User: The target is heat shock protein 15.

Target sequence: MSNSDNQRKVRLDKWLWSARLYKTRALAQEMISGGKVHYNGQRTKPSRSVEVGAEVVLRQGFDEKTIIIDQLAEKRVSAPIAATLYHETQASLTKREQAAAQRKLLASSHPQPRSKPDKKQRRQIIRFKSTD

Starting minibinder sequence: SMEETIREMISSVSEMQQINYRAMLRVEEMEPTRRTEELMRRLIRMNRIMVRMKEELRALLAALQ

Predicted complex (target, then binder):
């Protein structure tokens, strides 16, 4: 019979790996120790015991995500189940969506190869591009 | 008090999420069929609903302060 006051303790590094937020436990440890993961607004240790309801800010490549822990897990679960262990805050999701849209907009607004320079520049560009 | 009632509701939803998680683990161990895949999809949806319920309950707590 489980003690209702004693949830199983799971280290933050293991939980991040279990939730598939990092590919390996070693990477999770590195990101936490390197200050790329904050727990309830503060730098933390890989050994931190996680709590349901805690806020985690973490980096994944370009993205910085703020998530809330919804469920503890002691093993690395499948991707569909892993996605249920936490949820990203609306503010974090909105910020990432806006950043992605801005990157896409900036990429589409840069000069395109179909720009037509004058005839001198056209010959130079065509010669250069024909070496592709 | 109203605050205690709302916190009790949050706790109850968290207990349901725990049960739902164990159900998802059990469904994942079953032979994959159209039926077990649909059951998994619904259990995942139920989890999302429970997350939103807790968000609303926390907003109620904030409004009481």
């Amino acid at each position: 019979m489980s003690n209702s006051d004693n949830q199983r303790k799971v280290r933050l590094d293991k939980w991040l790996w279990s939730a598939r937020l990092y590919k390996t436990r070693a990477l999770a440890q590195e990101m936490i120790s390197g200050g790329k993961v904050h727990y309830n607004g503060q730098r933390t240790k890989p050994s931190r015991s996680v709590e349901v309801g805690a806020e985690v800010v973490l980096r994944q490549g370009f993205d910085e995500k703020t998530i809330i822990i919804d469920q503890l897990a002691e093993k690395r679960v499948s991707a569909p189940i892993a996605a249920t262990l936490y949820h990203e805050t609306q503010a974090s999701l909105t910020k990432r969506e806006q950043a992605a849209a801005q990157r896409k907009l900036l990429a589409s607004s840069h000069p395109q190869p179909r720009s037509k320079p004058d005839k001198k520049q056209r010959r130079q560009i065509i010669r250069f591009k024909s070496t592709d | 008090s109203m605050e205690e009632t709302i916190r009790e509701m949050i706790s109850s939803v968290s207990e349901m999420q725990q049960i739902n998680y164990r159900a998802m683990l059990r469904v994942e161990e079953m032979e994959p069929t159209r039926r077990t895949e649909e059951l998994m999809r619904r259990l995942i949806r139920m989890n999302r609903i429970m997350v939103r319920m807790k968000e609303e309950l926390r907003a109620l707590l904030a409004a009481l302060q």

Reply: All the structures and binding outcomes discussed here are computed predictions, and none comes from a measurement.

User: What happens when the binder takes Gln17→Pro, Gln18→Ser and Tyr21→Phe together?

Reply: The calculation strongly disfavors this variant, so the starting design remains the current lead. All three positions lie in the binder's first helix. Phe21 rests against the target's Gln71, Ile81 and Leu85, as the tyrosine does. Positions 17 and 18 still graze target Gln71 but lose their faint contacts with target Asp70 and Gln7, respectively. Proline lacks the backbone hydrogen that a helix needs, which makes it a likely culprit, though its effect is not isolated.

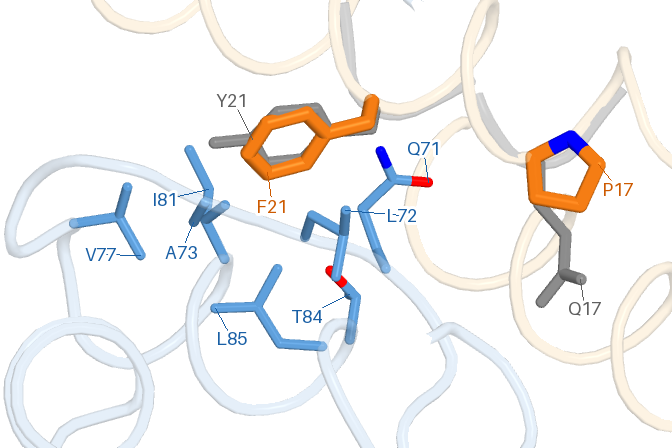
Tyr21→Phe and Gln17→Pro near target Gln71, Ile81 and Leu85, with old side chains in gray, new ones in orange and target residues in blue. In every panel, a dashed line is a polar contact in that particular model; the text follows the consensus of the predictions, so the two can differ.

User: What about Arg41→Asp in the second helix?

Reply: The calculation is essentially indifferent, and the mutation is not kept. Neither side chain makes lasting contact with the target, which probably explains why even a charge reversal matters so little.

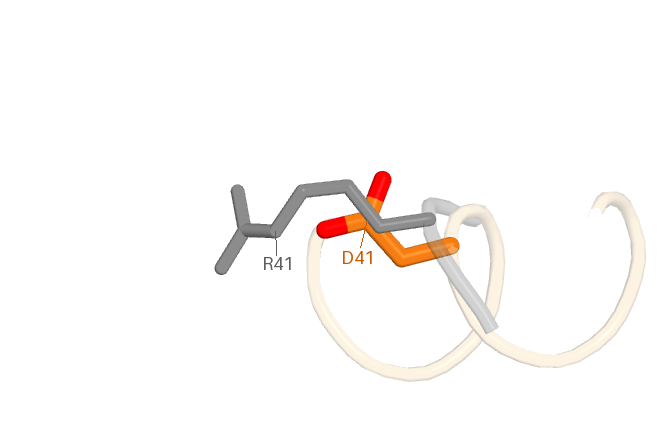
Arg41→Asp, with no target residue near enough to show.

User: And Tyr21→Phe on its own?

Reply: It is disfavored by the calculation, and the starting design stays. Either ring lies against the target's Gln71, Ile81 and Leu85. Elsewhere, binder Leu25 picks up target Ile81, while binder Ile44 loses target Pro80. The chemical difference is just a hydroxyl group, and the contacts do not clearly show why removing it hurts.

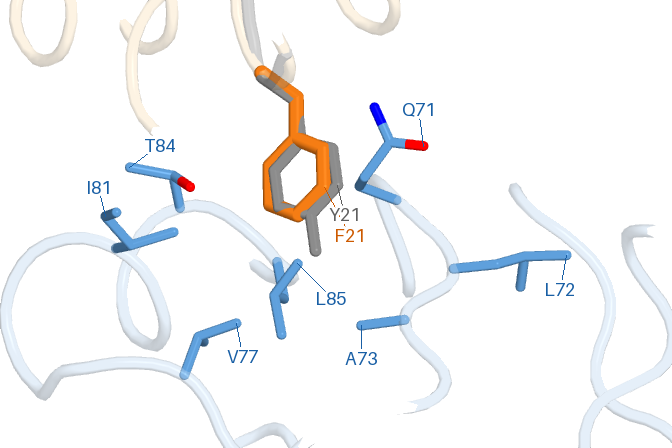
Tyr21→Phe beside target Gln71, Ile81 and Leu85.

User: How does Gln18→His fare?

Reply: This variant is favored by the calculation and becomes the current lead. The glutamine, in the first helix, only brushes the target's Gln7 and Gln71. Histidine settles against target Asn6 and forms a hydrogen bond with Gln71. Its ring offers both a flat packing surface and polar nitrogens, which plausibly suits this amide-rich patch.

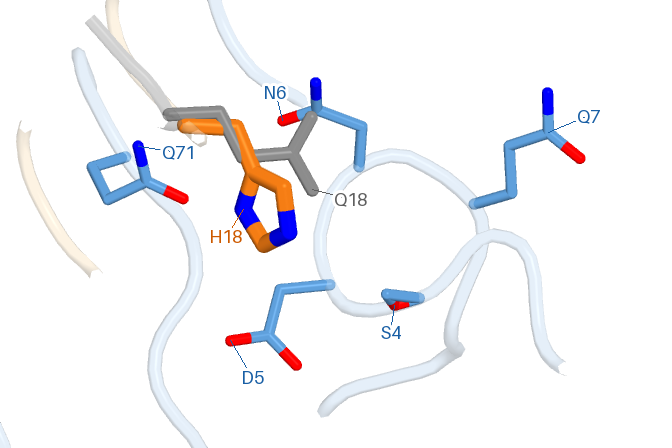
Gln18→His with target Asn6, Gln7 and Gln71.

User: What comes of adding Ser14→His, Glu15→Asn and Asn47→Tyr?

Reply: The combination is heavily disfavored, and the current lead is unchanged. In the lead, Ser14 on the first helix grazes target Val52, Glu15 has no stable partner, and Asn47 on the second helix grazes target Thr84. The variant cannot be placed on the target with confidence, so there are no new contacts to interpret. Bulky rings at 14 and 47 may crowd the interface, but that is conjecture.

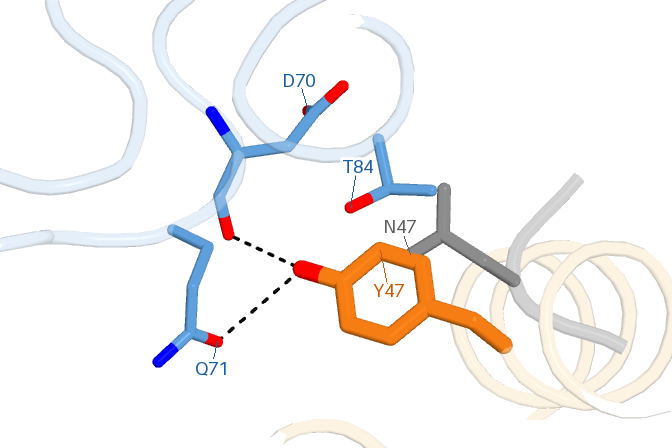
Asn47→Tyr with target Asp70, Gln71 and Thr84.

User: Suppose His18→Gln is paired with Glu28→Ile.

Reply: The calculation disfavors the pair by a wide margin, so neither is kept. Gln18 still touches target Gln71 but gives up the hydrogen bond and the contact with target Asn6. Farther along the first helix, Ile28 keeps the glutamate's contact with target Ile81, yet its hydrocarbon side chain cannot hydrogen-bond to target Ser78. Undoing the earlier histidine gain probably accounts for part of the loss.

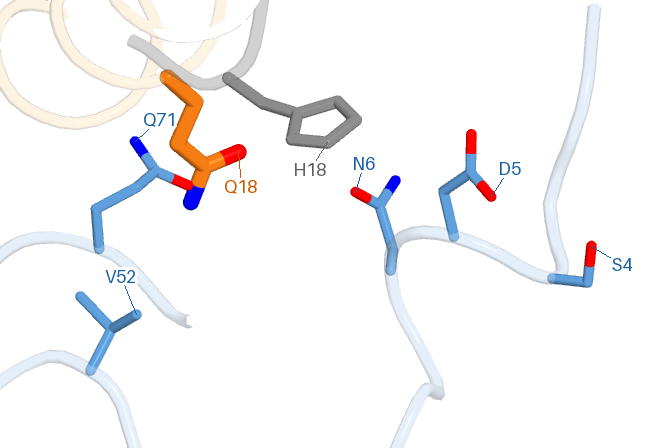
His18→Gln near target Asn6, Val52 and Gln71.

User: What do Glu15→Gln and Lys54→Phe do?

Reply: Together they are strongly disfavored, and the current lead stands. Position 15 engages the target in neither form. Lys54, on the second helix, lightly touches target Val52 and Asp70, whereas phenylalanine finds no steady partner. The hydrogen bond from binder His18 to target Gln71 also disappears. Removing a positive charge near the acidic Asp70 is a plausible cause.

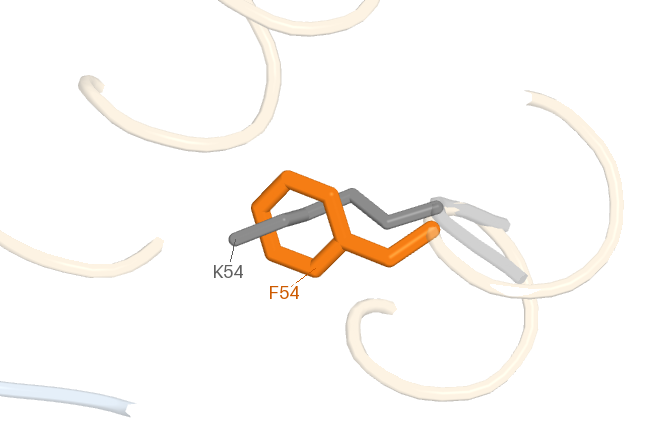
Lys54→Phe, with the old binder overlaid on the new pose and no target residue near enough to show.

User: How about Val51→Leu?

Reply: Leucine is disfavored by the calculation, so valine stays. Val51 sits on the second helix against His87, in a strand of the target. Leucine meets target Asp70 instead, and the binder shifts its position. The longer side chain may not fit where valine does, and a carboxylate is a poor neighbor for a nonpolar group.

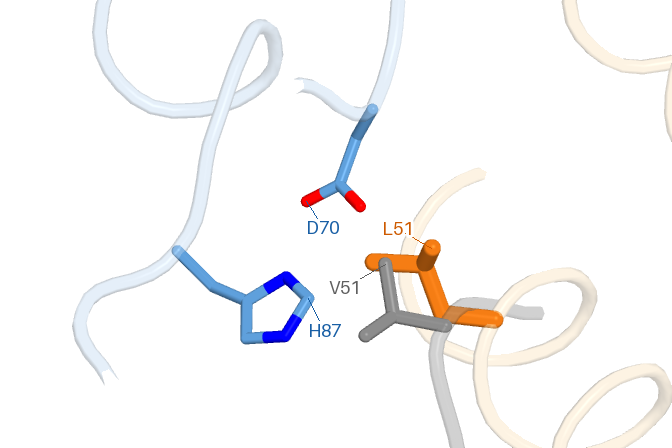
Val51→Leu with target Asp70 and His87.

User: What is the result of Glu28→Gly with Ile44→Leu?

Reply: The calculation sharply disfavors this variant, and it is dropped. Gly28 loses the glutamate's hydrogen bond to target Ser78 and its contact with target Ile81. On the second helix, position 44 trades target Thr84 for Pro80, and binder Val51 comes away from target His87. Glycine also tends to destabilize helices, though either mutation could be responsible.

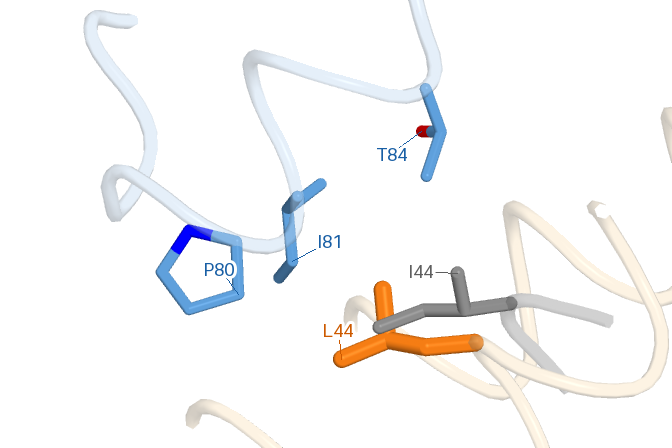
Ile44→Leu beside target Pro80, Ile81 and Thr84.

User: And the combination of Tyr21→Phe, Met24→Ile and Pro32→Glu?

Reply: It is favored by the calculation, and all three mutations enter the current lead. Phe21 keeps target Gln71 and Leu85 but leaves Ile81, while Ile24 keeps target Ile81 but leaves Thr84. Position 32, in the binder's loop, has no stable contact either way. Binder Gln17 gains packing against target Asp70, although binder Glu28 loses its bond to target Ser78. Since Tyr21→Phe alone is disfavored in the starting design, its effect may depend on its neighbors, and no single mutation can take the credit.

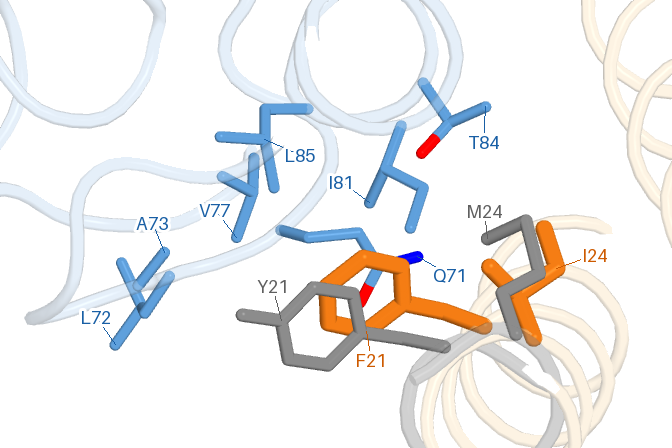
Tyr21→Phe and Met24→Ile with target Gln71, Ile81, Thr84 and Leu85.

User: What follows from Gln17→Asn, Asn47→His and Glu55→Gln?

Reply: This set is strongly disfavored and is not carried forward. In the current lead, Gln17 lies against target Asp70 and has a backbone hydrogen bond with target Gln71. Asn47 rests on target Thr84, and Glu55 skims the target from His87 to Gln90. No reliable arrangement of the complex emerges for the variant. Both variants with a ring at 47 share that problem, hinting at limited room, but both carry other mutations.

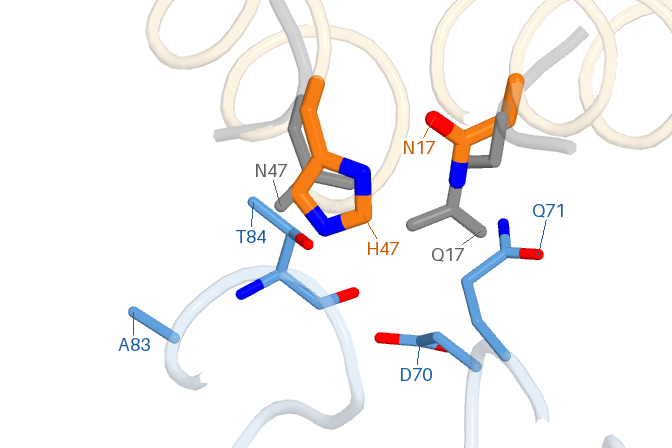
Asn47→His and Gln17→Asn with target Asp70, Gln71 and Thr84.

User: How does Lys54→Tyr compare?

Reply: The calculation disfavors it heavily, so lysine remains. In the current lead, Lys54 forms a salt bridge with target Asp70. Tyrosine instead leans on target Ile68 and His87, and binder Gln17 also loses its packing against Asp70. The new aromatic contacts apparently cannot replace the charge pair.

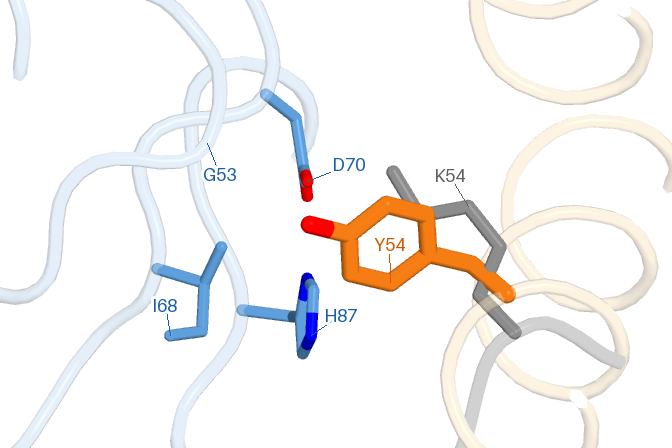
Lys54→Tyr near target Ile68, Asp70 and His87.

User: What about Ser14→Gln together with Glu28→Ala?

Reply: The calculation favors this variant, making it the current lead. Ser14 has no steady contact, whereas glutamine reaches target Val52 and hydrogen-bonds to the backbone of target Asp70. Ala28 retains only a trace of the glutamate's contact with target Ile81. The glutamine's longer reach is the more visible explanation, although alanine suits helices and may contribute too.

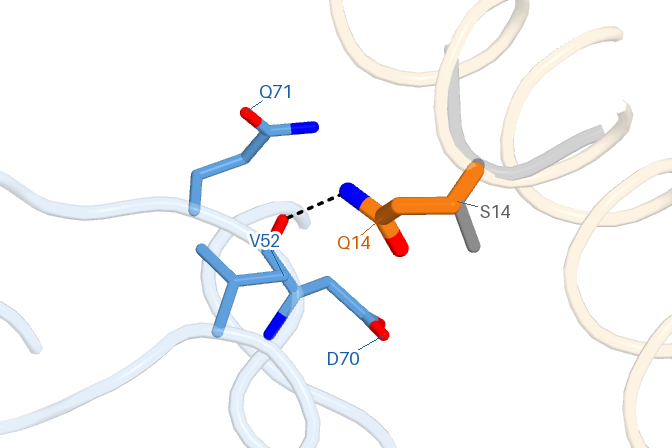
Ser14→Gln with target Val52, Asp70 and Gln71.

User: What does Gln14→Glu do?

Reply: It is disfavored by the calculation, and glutamine stays. Glutamate loses both target Val52 and the bond to the backbone of target Asp70. Binder Glu55 and Arg58 also let go of target His87 and Ile68, respectively. Glutamate is similar in size, so the likely trouble is its carboxylate, which cannot donate a hydrogen bond and may be repelled by Asp70.

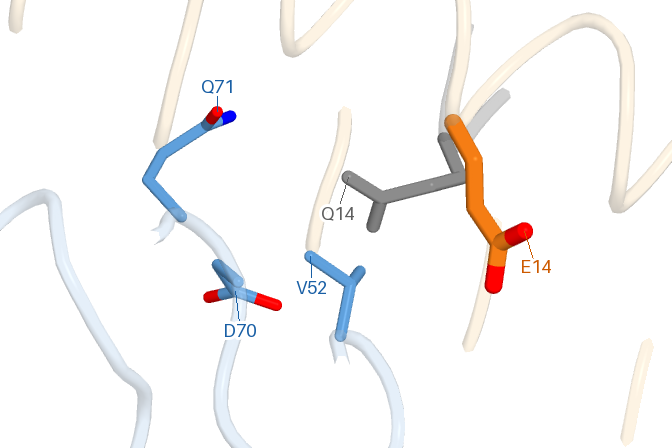
Gln14→Glu beside target Val52, Asp70 and Gln71.

User: And Arg26→Lys?

Reply: It is neither favored nor disfavored, so the current lead keeps arginine. This first-helix position has no lasting target contact with either residue, and the positive charge is preserved.

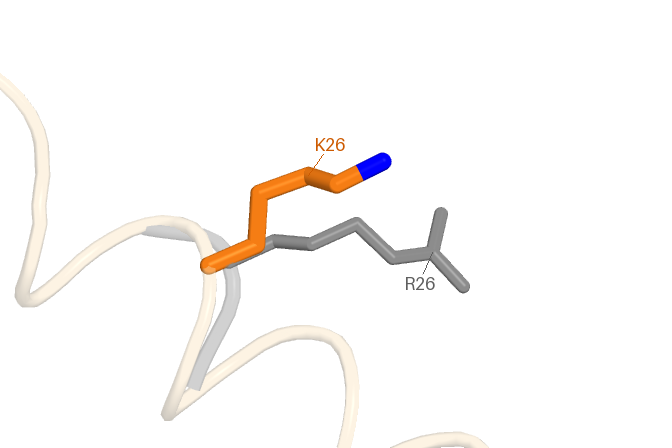
Arg26→Lys, with no target residue within drawing range.

User: How do Ile6→Val and Arg41→Asp fare together?

Reply: The calculation puts them about level with the current lead, and neither is adopted. The positions lie on different helices, and neither engages the target before or after, which fits the neutral result.

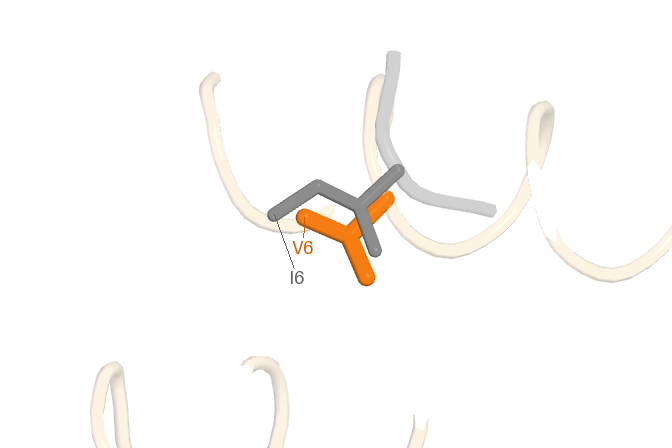
Ile6→Val, with no target residue close enough to appear.

User: What happens with Gln14→Arg and Arg58→Ile?

Reply: The pair is disfavored by the calculation, leaving the current lead in place. Arg14 still touches target Val52 but lacks the hydrogen bond to the backbone of target Asp70. On the second helix, Ile58 loses the arginine's contact with target Ile68, perhaps because it is shorter. Binder Glu55 also parts from target His87. Any of these losses could matter.

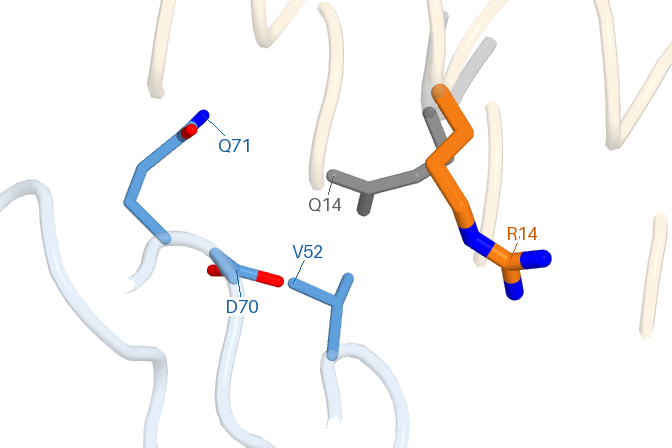
Gln14→Arg with target Val52, Asp70 and Gln71.

User: What about Thr5→Glu?

Reply: The calculation disfavors it, so threonine stays. Position 5, early in the first helix, has no steady target contact in either form. Even so, binder Glu55 loses target His87 and binder Arg58 loses target Ile68. The local contacts do not explain this distant effect.

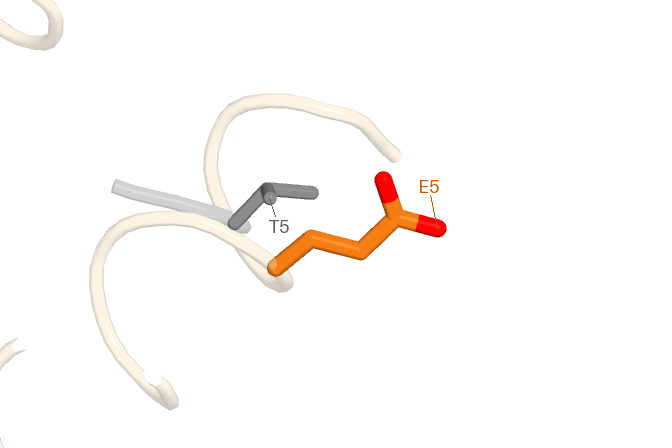
Thr5→Glu, with no target residue near enough to draw.

User: Which design comes out best overall?

Reply: It is the one carrying Ser14→Gln, Gln18→His, Tyr21→Phe, Met24→Ile, Glu28→Ala and Pro32→Glu. The calculation strongly favors it over the starting design and predicts its interface with confidence.

Its sequence is: SMEETIREMISSVQEMQHINFRAILRVAEMEETRRTEELMRRLIRMNRIMVRMKEELRALLAALQ

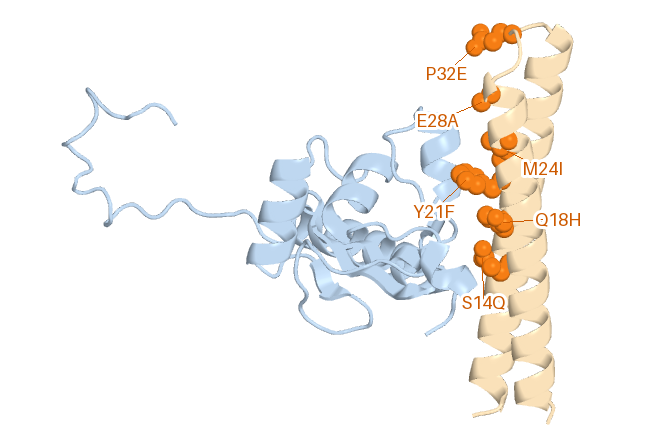
The whole final complex, with the target in pale blue, the binder in pale orange and side chains that differ from the start as orange spheres.

User: What does this target want from a binder?

Reply: The predictions favor polar partners around the target's Asp70 and Gln71 loop. On the binder, that means a long neutral amide at 14 to reach the Asp70 backbone, glutamine at 17 to engage both loop residues, histidine at 18 to hydrogen-bond with Gln71, and lysine at 54 to pair with the charge of Asp70.

Beside this, the favored design has nonpolar packing, with binder Phe21 against target Gln71 and Leu85, and binder Ile24 against target Ile81, though those two are favored only as part of a set. Its second helix places the compact Asn47 and Val51 against target Thr84 and His87, respectively. Binder Glu55 hydrogen-bonds to target His87 and the backbone of target Gln90, and the long binder Arg58 reaches target Ile68.

Single mutations argue against glutamate at 14, leucine at 51 and especially tyrosine at 54. Proline at 17, glycine at 28, rings at 47 and phenylalanine at 54 are also suspect, but appear only in combinations. Positions away from the interface often tolerate change in these predictions, although glutamate at 5 is disfavored even without touching the target.